The target is a NIPSNAP family protein from Flavobacterium.

Target sequence: MITCHLKYVIDPYQLEVFEDYGKRWIKIVNRLGGQHHGYFMPSEGANNIAYALFSFPSFADYENYRKAMFSKDDKECVDAFKLAEDTRCIISYERTFLSPVFE

Starting minibinder sequence: SKPFTERQFYLRMIAVTDRVYESDLSEGEIEALIRRHFGRGMSDAQVRALARALKKDPFGDEASDVRKALPKELVQ

In silico complex, binder last:
Amino acid sequence: MITCHLKYVIDPYQLEVFEDYGKRWIKIVNRLGGQHHGYFMPSEGANNIAYALFSFPSFADYENYRKAMFSKDDKECVDAFKLAEDTRCIISYERTFLSPVFE
Amino acid sequence: SKPFTERQFYLRMIAVTDRVYESDLSEGEIEALIRRHFGRGMSDAQVRALARALKKDPFGDEASDVRKALPKELVQ
Repeated sequence: MITCHLKYVIDPYQLEVFEDYGKRWIKIVNRLGGQHHGYFMPSEGANNIAYALFSFPSFADYENYRKAMFSKDDKECVDAFKLAEDTRCIISYERTFLSPVFE
Repeated sequence: SKPFTERQFYLRMIAVTDRVYESDLSEGEIEALIRRHFGRGMSDAQVRALARALKKDPFGDEASDVRKALPKELVQ
């Protein structure tokens, strides 16, 4: 089991667009064999930081996901990337790989 | 006998693949990048095959096939 953690620095004037982006990726990750744990939008504190977490059963499954997410034939992925590119709602992000512990 | 743990192999492969996707590298530059991440653990033939596949399309079918075949030879 591998978990991907994303920390996003977002444009605080584009929070609604980023929420839409997050909802799209939840569906895409779950479709492509992952388990998405959710997007966590700013509430109290910094108004421009969000997080996301999702897991895959193995690195090999994560690799299959990466191939699909960068496919020009996967319209949901293409549209989600285009949403972020056109609106510039994401200023930067950091991707970290974690080993999860579940009960 | 086999040179890499699963974690070492896949994290290094992700880094190489991302760098090729993000940059307009020549096949020779991709070979050098692969050798920098994998060292002597990957043979010259494997480096050349992977670099050729990544140059075509780092997320294409050929690159995917090469990445799927390598763990059998390289992962503990």

All structures and binding outcomes here are predicted by computation, and none comes from an experiment.

## Candidate 1

E6S/R7V/R67E changes three binder residues. Glu6 and Arg7, in helix 1, lie against target Phe59, and Arg7 also hydrogen-bonds to Ser99. Arg67, in helix 4, forms a salt bridge with target Glu63. The candidate scores far below the starting design and has no reliable pose. Placing an acid opposite Glu63 may contribute, but the three effects cannot be separated.

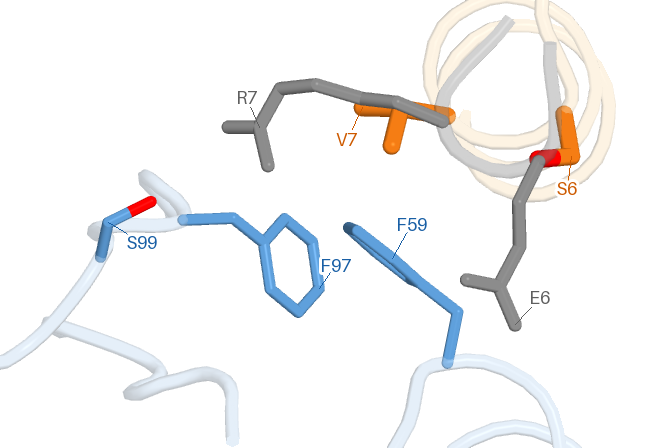
R7V and E6S near target Phe59, Phe97 and Ser99, with old side chains gray, new ones orange and target residues blue. Throughout, dashed lines are the polar contacts of just the one model drawn; only those that persist from model to model count as bonds in the text.

## Candidate 2

In E6R/G60N/S64K, Glu6 contacts target Phe59, while binder Gly60 grazes target Lys67 and Ser64 rests against it. This comes out behind in the prediction, with an uncertain pose. A new lysine beside Lys67 could be repelled.

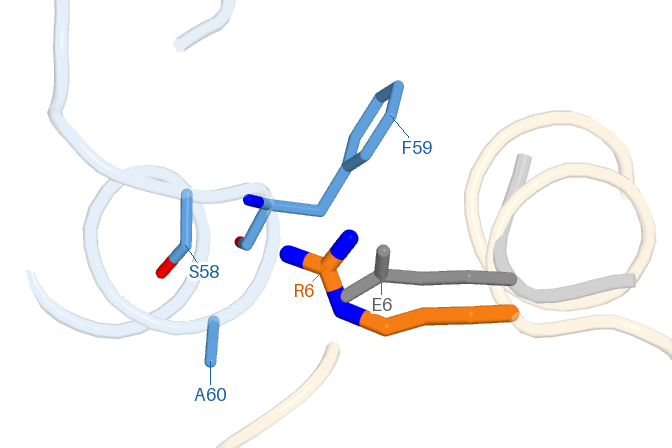
E6R overlaid on the earlier pose, near target Ser58, Phe59 and Ala60.

## Candidate 3

E6D/L11F/D18N alters Glu6 along with Leu11, which touches target Phe59 and Phe97, and Asp18, which pairs with target Arg66 and Arg95. The combination is computed to be strongly unfavorable, and its placement is unresolved. Lost charge pairing and crowding at position 11 are both plausible causes.

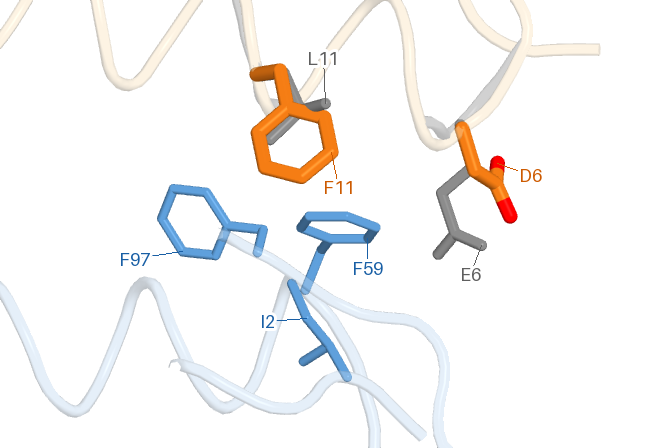
L11F and E6D overlaid on the earlier pose, near target Ile2, Phe59 and Phe97.

## Candidate 4

Y21R replaces a helix 1 tyrosine that leans on target Phe70. The candidate comes out ahead in the prediction and becomes the parent sequence. Arg21 keeps the contact, perhaps because its long, flexible chain can lie along the ring while its charged tip stays solvated.

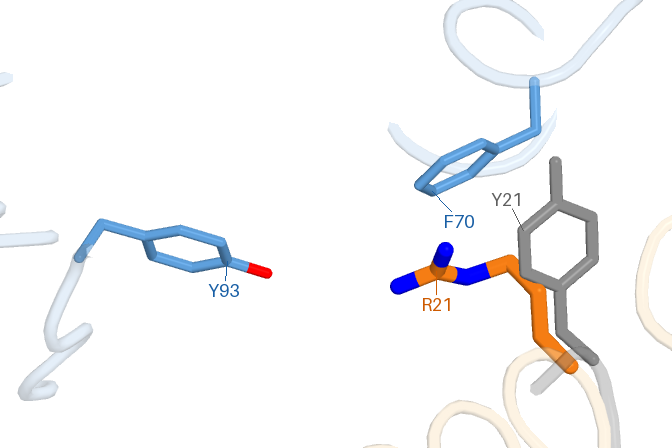
Y21R beside target Phe70 and Tyr93.

## Candidate 5

E6K reverses the charge of Glu6, which now only brushes target Phe59. It is inferior by the score. Lys6 makes no stable contact, and binder Tyr10 loses target Ala60. Acids generally suit the start of a helix, so the cost may arise within the binder.

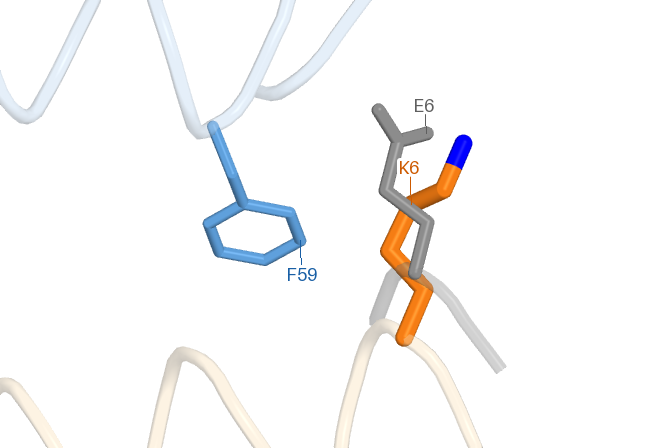
E6K near target Phe59.

## Candidate 6

D18S removes the carboxylate bridging target Arg66 and Arg95. This one substitution scores far below the parent sequence and leaves no trustworthy pose. Serine is short and neutral, so the loss suggests that the double salt bridge anchors helix 1.

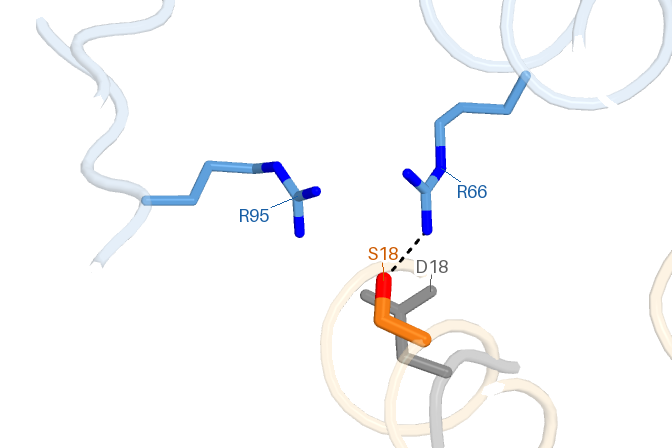
D18S beside target Arg66 and Arg95.

## Candidate 7

R21F exchanges the arginine against target Phe70 for an aromatic ring. The prediction puts it behind, although Phe21 still touches Phe70. Both tyrosine and phenylalanine trail arginine here, suggesting that flexibility or charge matters more than pairing rings.

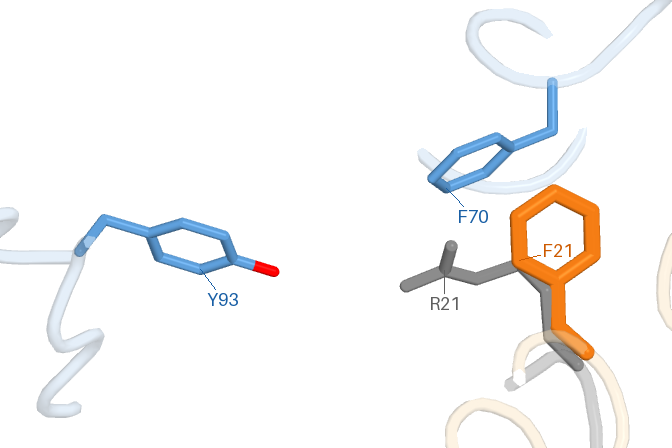
R21F beside target Phe70 and Tyr93.

## Candidate 8

L11F/F59M/S64L changes Leu11, against target Phe59 and Phe97, and Ser64, against target Lys67. It also replaces the binder's own Phe59, a loop residue lying on target Arg66 and Phe70. The result is far inferior by the score, with no dependable pose. All three new side chains are hydrophobic, so shape may matter more than hydrophobicity alone.

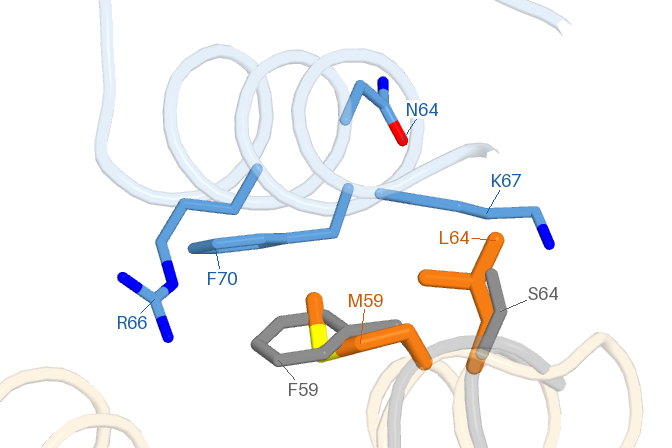
F59M and S64L near target Asn64, Arg66, Lys67 and Phe70.

## Candidate 9

E6G/R7W/L11R replaces three residues around target Phe59, of which Arg7 also reaches Ser99 and Leu11 reaches Phe97. The candidate comes out far behind in the prediction. Trp7 spreads across target Phe59, Phe97, Leu98 and Ser99, but Gly6 and Arg11 make no lasting contacts, and binder Tyr10 loses target Ala60. A charge probably suits leucine's aromatic surroundings poorly, and glycine may loosen the helix.

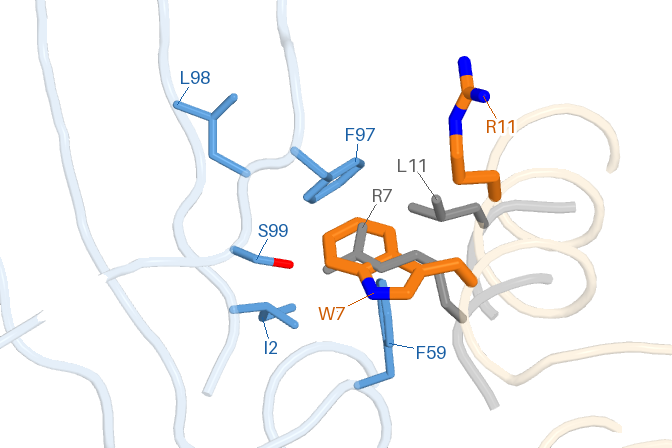
R7W and L11R near target Phe59, Phe97, Leu98 and Ser99.

## Candidate 10

E6D/I14V shortens Glu6, at the edge of target Phe59, and Ile14, which sits against target Tyr62, Arg66 and Phe97. The pair is computed to be favorable and is carried forward. Both positions keep their contacts. Binder Thr17 gains a hydrogen bond to target Arg66, while Arg7 loses its bond to Ser99. The helix may settle a little differently, but neither substitution can be credited alone.

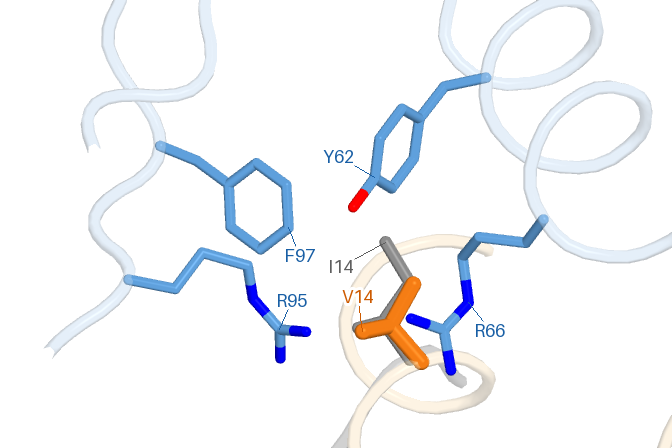
I14V among target Tyr62, Arg66, Arg95 and Phe97.

## Candidate 11

R7Q/R21N replaces the arginines resting on target Phe59 and Phe70, respectively. It scores far below the parent sequence. Gln7 keeps its Phe59 contact and bonds to Ser99, but Asn21 hardly reaches Phe70. Binder Tyr10, Thr17 and Phe59 lose target Glu63, Arg66 and Lys67, respectively. Asparagine may be too short, though Gln7 could share the cost.

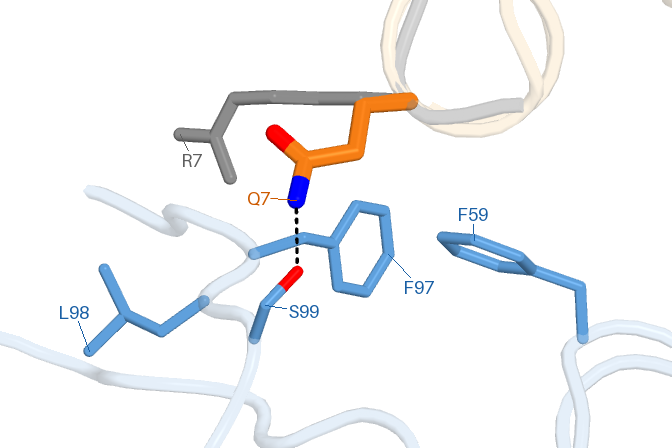
R7Q near target Phe59, Phe97 and Ser99, with the old binder overlaid on the new pose.

## Candidate 12

L11P/V14I changes Leu11, on target Phe59 and Phe97, and Val14, on target Tyr62, Arg66 and Phe97. The outcome is computed to be unfavorable. Both positions retain their partners and Arg7 regains target Ser99, but Thr17 loses target Arg66 and binder Phe59 loses Lys67. Proline, which cannot donate a backbone hydrogen bond, may distort helix 1.

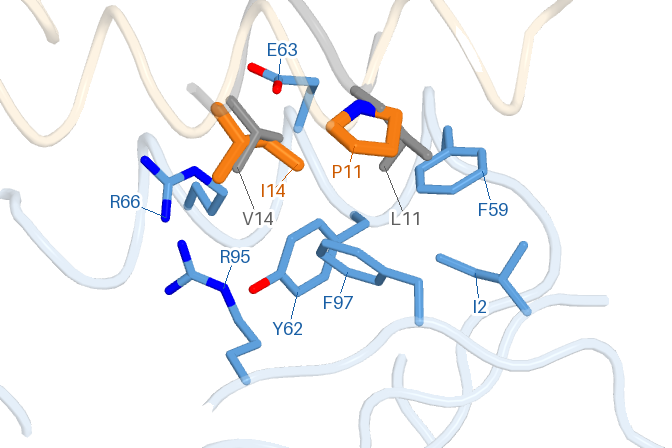
V14I and L11P near target Phe59, Tyr62, Arg66 and Phe97.

## Candidate 13

F59Q/S64E replaces binder Phe59, now covering target Arg66, Lys67 and Phe70, and Ser64, beside Lys67. By the score it is far inferior. Gln59 keeps only Phe70, and Glu64 finds no steady partner. The binder shifts, pulling Val14 off target Tyr62 and Phe97 and bringing Arg21 near the like-charged Arg66. The loop's ring may help hold the whole pose.

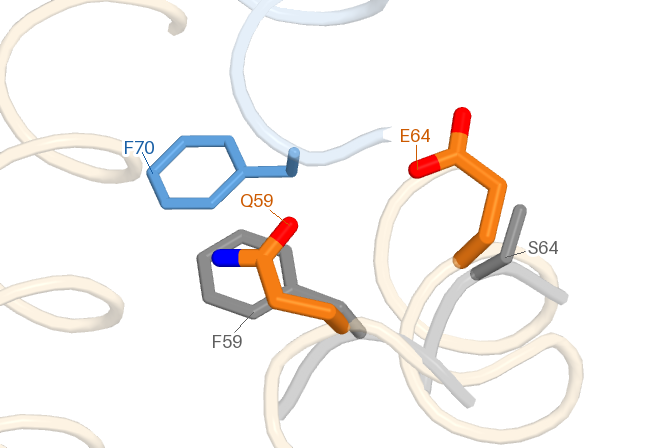
F59Q and S64E near target Phe70, with the old binder overlaid on the new pose.

## Candidate 14

T17E replaces the threonine hydrogen-bonded to target Arg66. The candidate scores about level with the parent sequence, which stays unchanged. Glu17 forms a salt bridge with Arg66 but also approaches target Glu63, so attraction and repulsion may cancel.

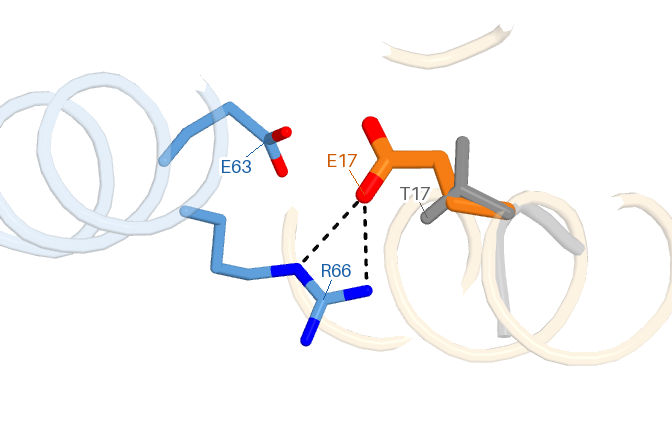
T17E near target Glu63 and Arg66.

## Candidate 15

V14I/T17E/A49K changes Val14, against target Tyr62, Arg66 and Phe97, Thr17, bonded to Arg66, and Ala49, a helix 3 residue with no regular target contact. This candidate is superior by the score and becomes the parent sequence. Ile14 keeps the same partners, Glu17 again bridges to Arg66 near Glu63, and Lys49 makes no steady contact. Since T17E alone is neutral, the gain may involve fuller packing by Ile14, an indirect effect of Lys49, or the combination. The contacts do not decide it.

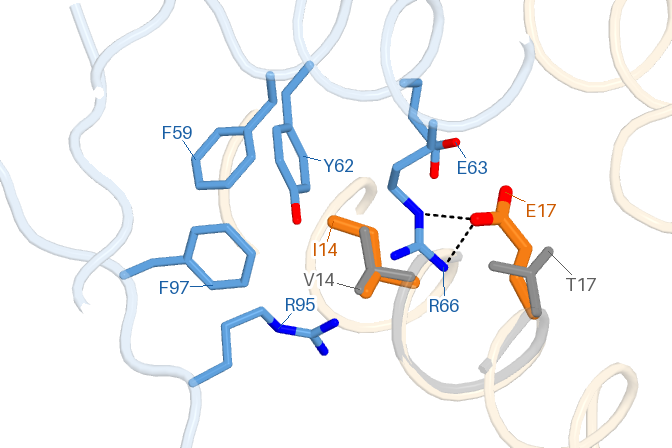
V14I and T17E near target Tyr62, Glu63, Arg66 and Phe97.

## Candidate 16

D18E/F59L lengthens the acid paired with target Arg66 and Arg95 and removes the binder ring lying on Arg66, Lys67 and Phe70. It falls far behind in the prediction, without a well-defined pose. Charge and hydrophobic character are preserved, which points to geometry at one or both sites.

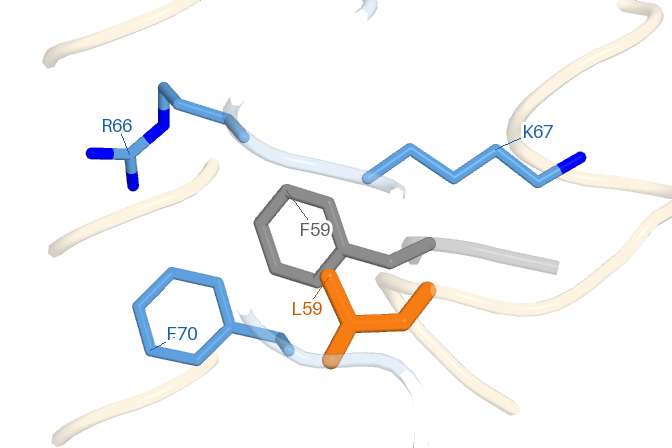
F59L near target Arg66, Lys67 and Phe70.

## Candidate 17

F59Y adds a hydroxyl to that same binder ring on target Arg66, Lys67 and Phe70. The substitution scores below the parent sequence. Tyr59 keeps Lys67 and Phe70 and now hydrogen-bonds to Arg66, while binder Arg21 lies close to Arg66. The new bond may not compensate for altered packing and charge repulsion.

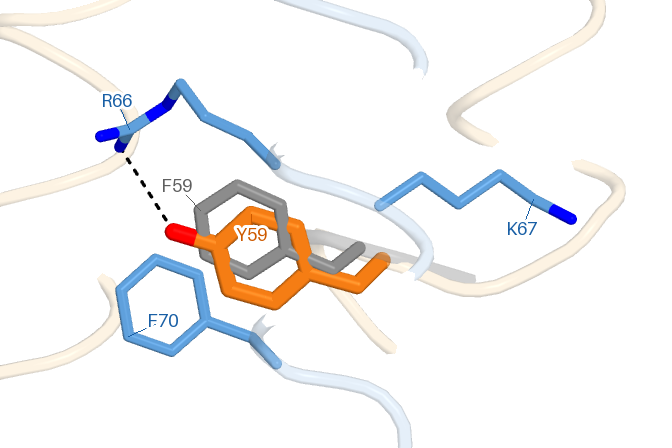
F59Y beside target Arg66, Lys67 and Phe70.

## Candidate 18

Y10M/D61M replaces Tyr10, which covers target Phe59, Ala60 and Glu63, and Asp61, the helix 4 partner of target Lys67. The pair is computed to be highly unfavorable, and no convincing pose emerges. Losing the broad ring, the salt bridge or both could account for this.

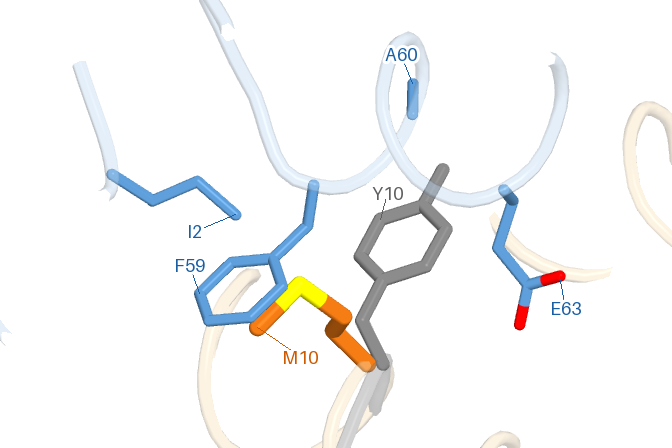
Y10M overlaid on the earlier pose, near target Phe59, Ala60 and Glu63.

## The resulting design

Candidate 15 is the best overall. It carries E6D/T17E/Y21R/A49K, with Ile14 restored, and scores far above the starting design with a confidently predicted interface.

Final sequence: SKPFTDRQFYLRMIAVEDRVRESDLSEGEIEALIRRHFGRGMSDAQVRKLARALKKDPFGDEASDVRKALPKELVQ

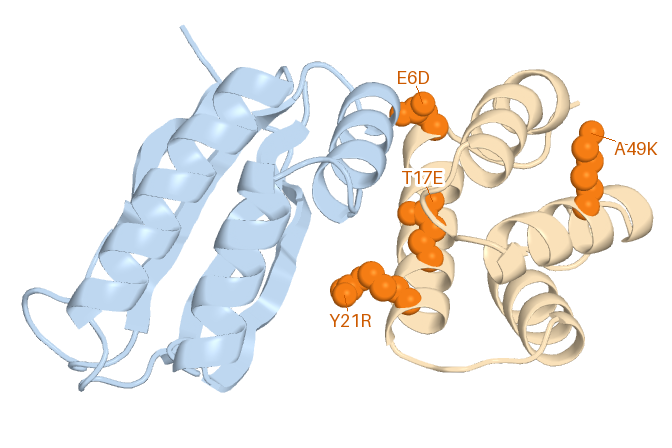
The final complex, with the target pale blue, the binder pale orange and side chains that differ from the start as orange spheres.

The predictions favor a helix that lays Tyr10, Leu11 and isoleucine or valine at position 14 across target Phe59, Tyr62 and Phe97, with Arg7 alongside reaching Ser99. They favor Asp18 against target Arg66 and Arg95, and arginine over an aromatic residue at position 21, against Phe70. In the binder's loop, phenylalanine is the preferred residue at position 59, covering target Arg66, Lys67 and Phe70. Helix 4 supplies Asp61 and a small Ser64 toward target Lys67, and Arg67 toward Glu63.

Single substitutions argue against Ser18, Lys6, Phe21 and Tyr59. The evidence for positions 7, 10, 11, 14, 61, 64 and 67 comes only from combinations, so it is more tentative to advise against bulk, charge or proline at 11, or against breaking the helix 4 salt bridges. An added hydrogen bond or salt bridge does not by itself assure better predicted binding, especially when like charges end up close together.